# Substitutions in a minibinder against a DUF6879 protein

The target is a DUF6879 domain-containing protein from Actinomycetes.

Target sequence: MLVGEDFGRLFEEFERTAFRLETLDEYDIDEEREEIERFLSGGDMGPEWADNPWVRSMTDQGKQVSRVHVLRSPLTDYLRYELSAYPGNVTAGETIGIVDLSGQTVTGLPDHDFWIFDDRDVYRMHYTETGAFVGGELLPPQALAEYRGYRDQALSAAVPFVAYWERHR

Starting binder sequence: MERRIFRIPLADDEDFDEEGRELLREFLIYALAERDGDDLVIRVSLLPPATGHPRFFAVRAPYDGRDIERTVSRAVKRRLRDSYRENGTFSFQ

Every structure and effect described here comes from computational prediction, not measurement.

1. Q: True or false: the binder's H53K mutant is predicted to bind less tightly than the starting design?
A: True, so the starting design remains the parent sequence. H53, in a binder loop, hydrogen bonds to target E22, Y78 and E82 and rests against target Y27. The mutant cannot be placed reliably, but the result suggests that a positive charge is no substitute for the histidine ring, even beside two glutamates.

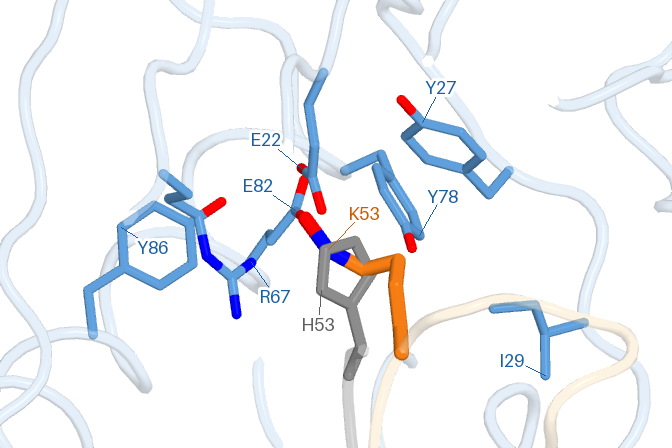
H53K, with the old side chain in gray, the new one in orange, and target residues including E22, Y78 and E82 in blue. Throughout, dashed lines are the polar contacts of just the one model drawn; some don't hold up in repeat predictions, and the text doesn't count them.

2. Q: Should the combination of R7M, A50S, R55V and A58S be avoided?
A: Yes, predicted binding drops sharply. In the parent sequence, R7 and R55 form salt bridges with target E12 and E35, while A50 and A58 touch target F133 and E48. Methionine and valine cannot make those bridges, but with four substitutions and no dependable structure, the cause stays open.

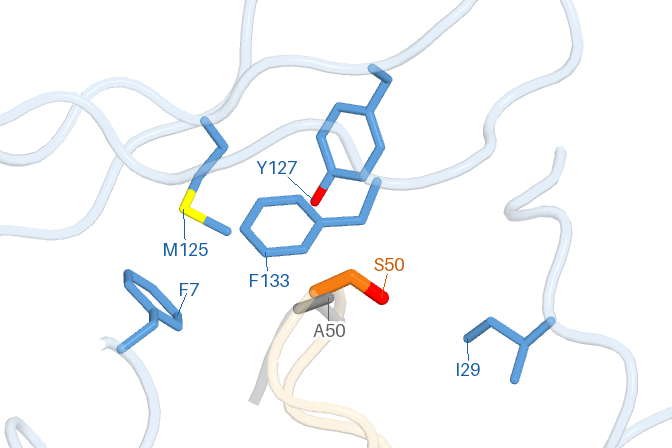
A50S with target F7, Y127 and F133.

3. Q: What is the binding consequence of F56K?
A: Predicted binding is enhanced, and the mutant becomes the parent sequence. On the binder's fourth strand, F56 lies against target E48, W49 and N52. Lysine keeps the first two contacts and hydrogen bonds to the backbone of target D51. Its flexible chain and charged tip probably suit this acidic patch, although contacts with target E31 and R67 are lost elsewhere.

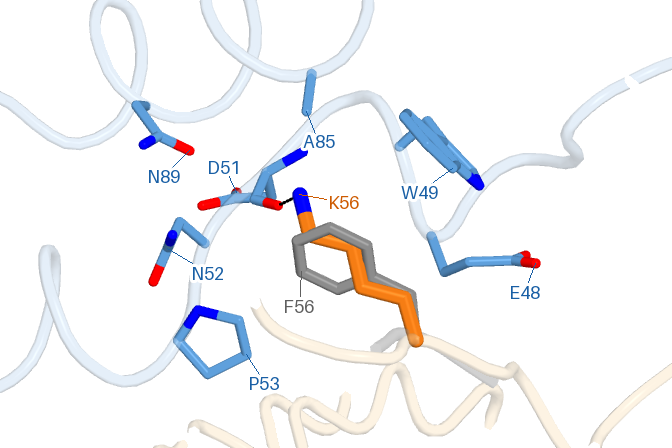
F56K with target E48, W49, D51 and N52.

4. Q: True or false: Y30F with R55Y is expected to bind less tightly than the parent sequence?
A: True, by a wide margin, and the complex is uncertain. Phenylalanine lacks the hydroxyl that Y30 can offer target E12, while R55Y removes a positive charge beside target E31. Either change could be responsible.

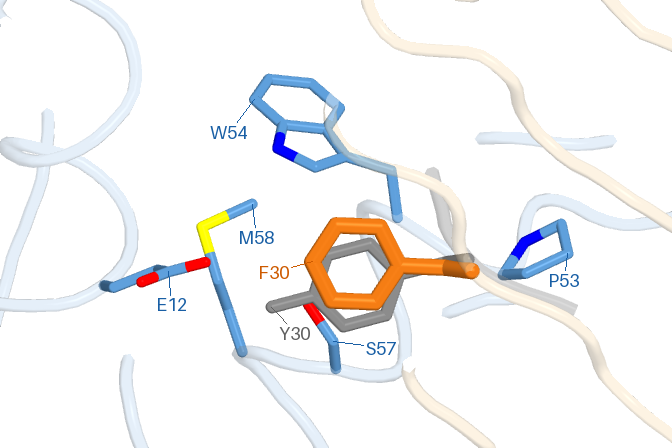
Y30F with target E12, P53, W54 and S57.

5. Q: Should A50S on its own be avoided?
A: Yes, modelled binding drops. Both residues at this loop position touch target F133 and hydrogen bond through their backbone to target Y127, so the contacts do not explain the loss. The site may disfavor extra bulk or polarity.

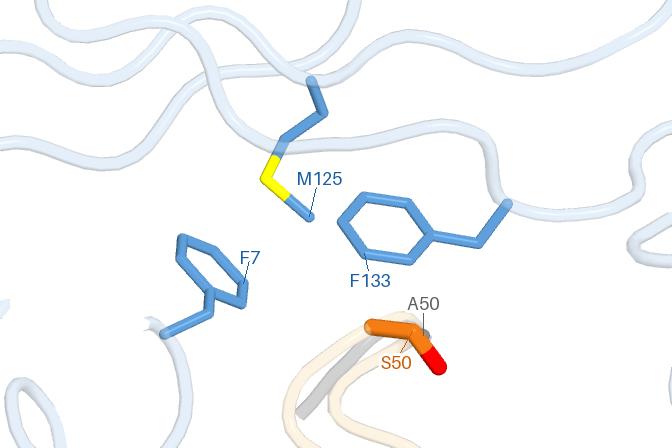
A50S with target F7, M125 and F133.

6. Q: How do L28M and K56W together affect binding?
A: Predicted binding is greatly reduced, with no trustworthy arrangement of the two proteins. L28, on the binder's second strand, sits against target F11 and E12. Tryptophan at binder position 56 replaces a charged amine with a bulky ring near target E48 and D51. That may be costly, but its effect cannot be separated from that of L28M.

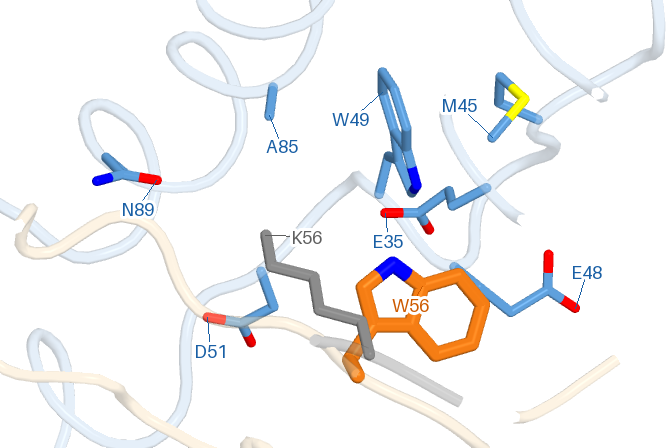
K56W with target E48, W49 and D51.

7. Q: True or false: P49I with F90N weakens computed binding?
A: True, and greatly. Binder P49 nestles against target F7, G8 and F11, whereas isoleucine trades F11 for target G4. Binder H53 also loses target Y27 and Y78, though K56 gains a hydrogen bond to target N89. Position 90 only grazes the target either way. Proline may hold the loop in shape, but the pair does not isolate that effect.

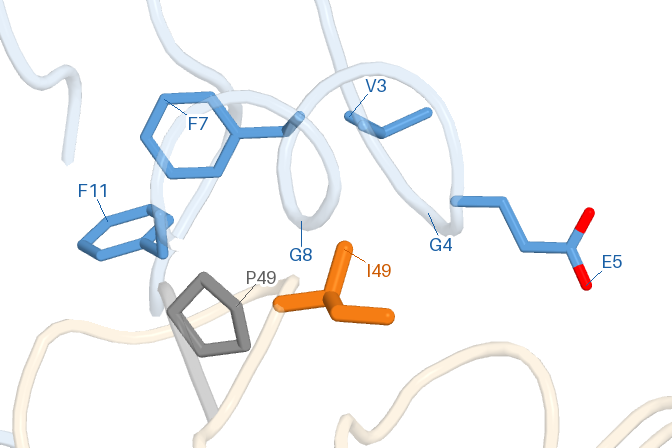
P49I with target G4, F7, G8 and F11.

8. Q: Should Y30H be avoided?
A: Yes, predicted binding falls steeply. From the binder's second strand, Y30 hydrogen bonds to target E12 and lies across target P53, W54 and S57. The mutant's placement is unreliable, but the shorter, more polar histidine plausibly fails to span these two helices.

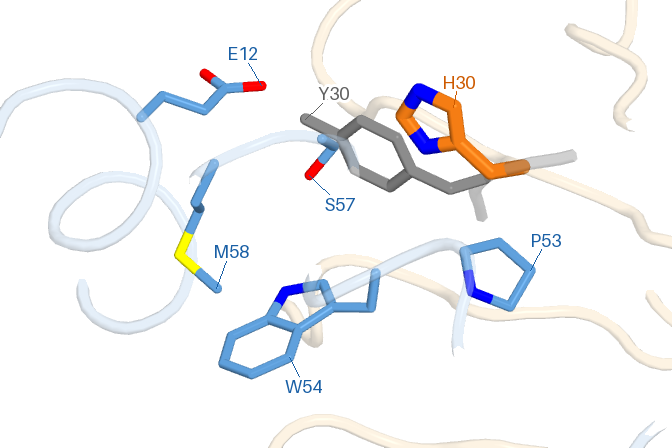
Y30H with target E12, P53, W54 and S57.

9. Q: What does L47F do to binding?
A: It enhances predicted binding and joins the parent sequence. On the binder's third strand, leucine touches target W54, while phenylalanine reaches both W54 and F11. The larger ring seems to fill the space between these aromatic residues better. Nearby, binder L28 exchanges target F11 for G8.

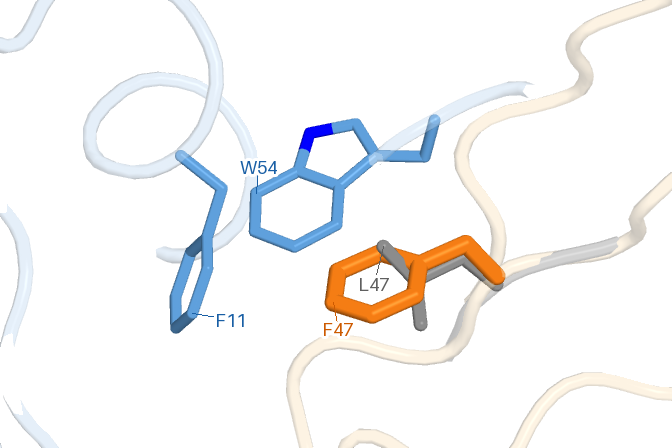
L47F with target F11 and W54.

10. Q: True or false: the A50I mutant is predicted to bind less tightly than the parent sequence?
A: True, far less tightly. Isoleucine keeps the contacts with target Y127 and F133 and adds a backbone hydrogen bond to target R20, and further contacts appear elsewhere. None of this accounts for the drop. Taken with A50S, it suggests there is little room for more than a methyl group.

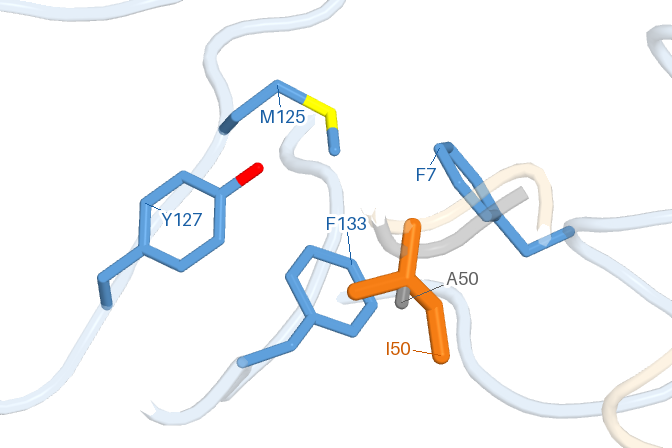
A50I with target F7, M125, Y127 and F133.

11. Q: Should the pair S91V and Q93R be avoided?
A: No, it boosts predicted binding, and both are carried forward. In the binder's tail, valine replaces serine's hydrogen bond to target E34 with a packing contact. Q93 only brushes target R38, whereas arginine forms a salt bridge with E34. Binder R43 also gains a salt bridge to target D51, and T89 a hydrogen bond to target E31. Better charge pairing may contribute, though neither substitution is tested alone.

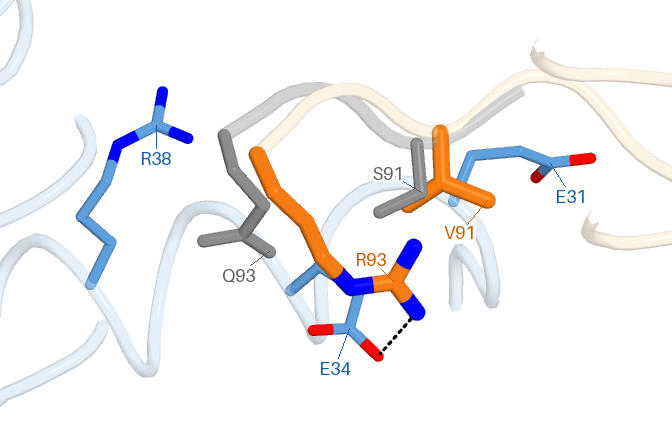
S91V and Q93R with target E31, E34 and R38.

12. Q: What is the combined effect of R7K, A50F, K56M and R93H?
A: Modelled binding is much reduced. K7 keeps the salt bridge to target E12, and F50 keeps alanine's contacts. M56, however, loses hydrogen bonds to the backbone of target W49 and D51, and H93 loses the salt bridge to target E34. These losses and the bulk at position 50 are all plausible causes.

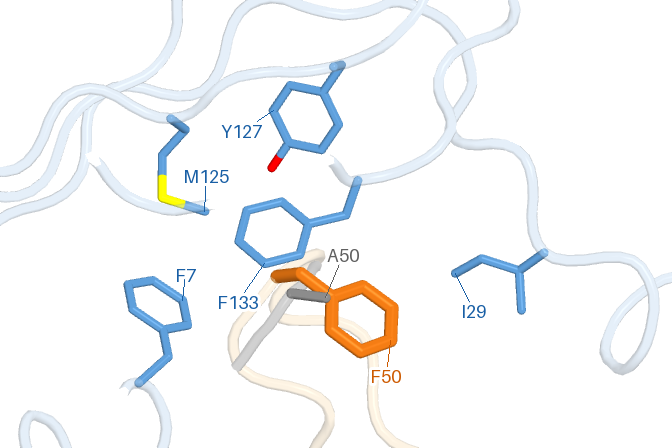
A50F with target F7, M125, Y127 and F133.

13. Q: True or false: P48N is expected to loosen binding?
A: True. This binder loop proline has no lasting contact with the target, and asparagine scarcely reaches target I29. Yet binder R43 loses its salt bridge to target D51, and T89 its hydrogen bond to target E31. The proline may act indirectly, by stiffening the loop.

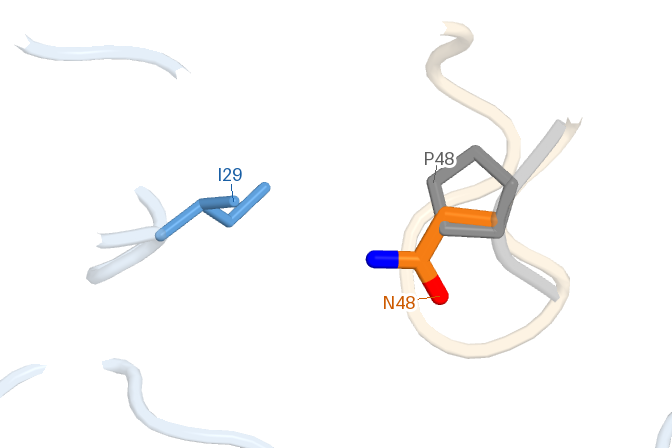
P48N with target I29.

14. Q: Should R55L be avoided?
A: Not necessarily; it is predicted to be about neutral, and the parent sequence stays as it is. Leucine on the binder's fourth strand gives up the salt bridge to target E35 but still lies against target E31 and E32, while binder H53 gains packing with target Y78. The charge at position 55 appears dispensable.

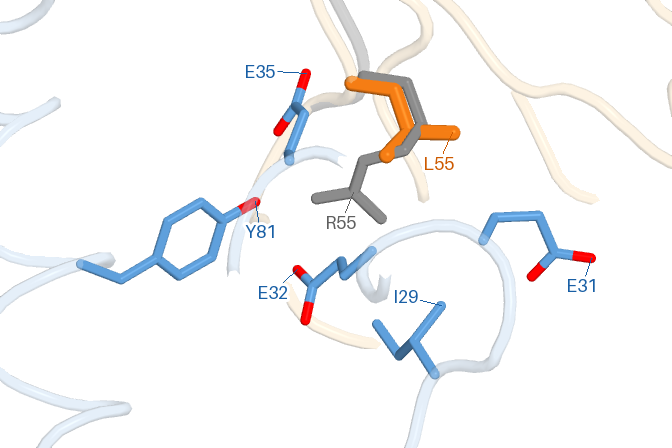
R55L with target E31, E32 and E35.

15. Q: How does binding respond to R43T, F47L, R55V and A58S together?
A: It is predicted to fall heavily. T43 and V55 lose the salt bridges to target D51 and E35, L47 no longer reaches target F11, and S58 hardly meets target E48. Undoing the favorable L47F probably contributes, but the share of each substitution is unknown.

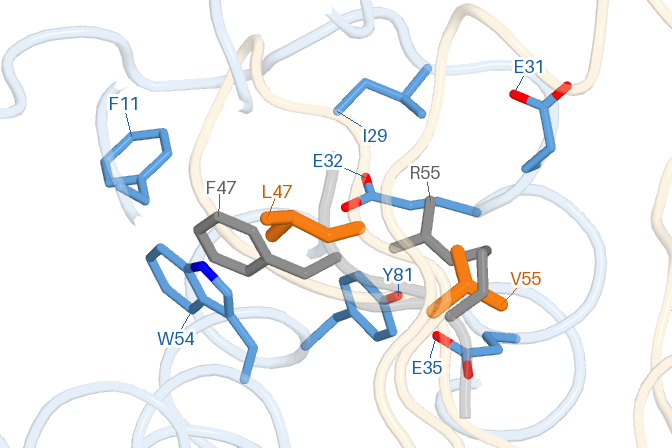
R55V and F47L with target F11, E31, E35 and W54.

16. Q: True or false: the mutant with I5V, F27Y, P54S and R55L is predicted to bind less tightly than the parent sequence?
A: False; predicted binding is tighter, and all four are kept. The binder's new Y27 touches and hydrogen bonds to target E31, where F27 has no stable contact. V5 still meets target R56 and S57, S54 remains peripheral, and L55 again gives up the bridge to target E35. The tyrosine hydroxyl is a plausible source of the gain, but no mutant isolates it.

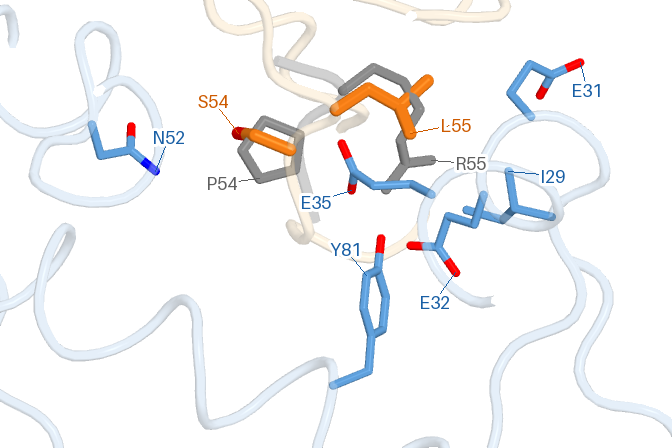
R55L and P54S with target E31, E32, E35 and N52.

17. Q: Should S73F with T89R be avoided?
A: Not necessarily; computed binding is roughly unchanged, and the pair is not adopted. Position 73, in the binder's second helix, makes no persistent target contact as either residue. R89 trades a hydrogen bond to target E31 for a salt bridge with target E34, but comes close to the positive target R33. These effects may cancel.

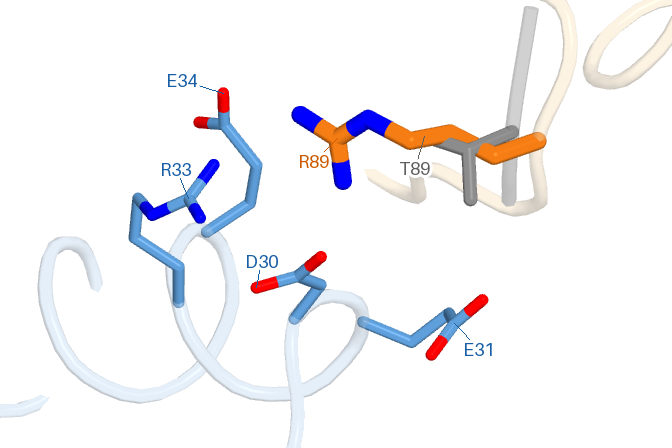
T89R with target E31, R33 and E34.

The best design overall is mutant 16, predicted to bind far better than the start and modelled with a confident interface. It carries I5V, F27Y, L47F, P54S, R55L, F56K, S91V and Q93R.

Final binder sequence: MERRVFRIPLADDEDFDEEGRELLREYLIYALAERDGDDLVIRVSLFPPATGHSLKFAVRAPYDGRDIERTVSRAVKRRLRDSYRENGTFVFR

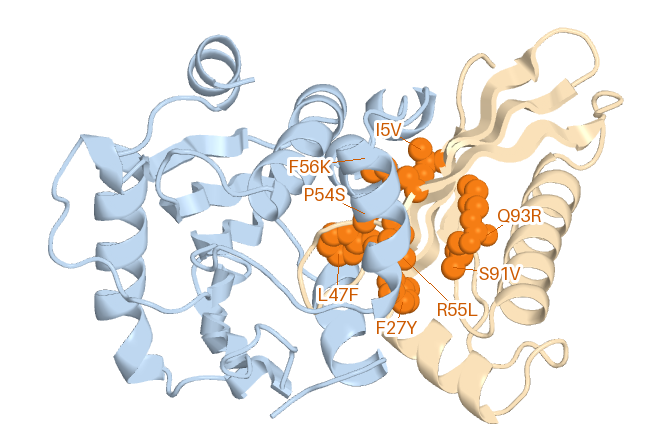
The final complex, with the target in pale blue, the binder in pale orange, and side chains that differ from the start as orange spheres.

The predictions favor a binder that lays aromatic rings against the target's helices: phenylalanine at 47 to reach target F11 and W54, and tyrosine at 30 to cover target P53 and W54 while hydrogen bonding to E12. In the binder loop after F47, they favor proline at 48 and probably 49, a small alanine at 50, and histidine at 53 to bond with target E22, Y78 and E82.

Around the target's acidic patches, they favor well-placed positive charges and hydrogen bond donors. The clearest case is lysine at binder position 56, near target E48 and D51. Binder V91 and R93 beside target E34, and binder Y27 beside target E31, are supported only as parts of combinations. Charge is not needed everywhere, since leucine serves about as well as arginine at 55.

The predictions argue against enlarging binder A50, shortening Y30 to histidine, exchanging H53 for lysine, or replacing P48 with asparagine. As A50I shows, a mutant can gain contacts and still be predicted to bind much less tightly.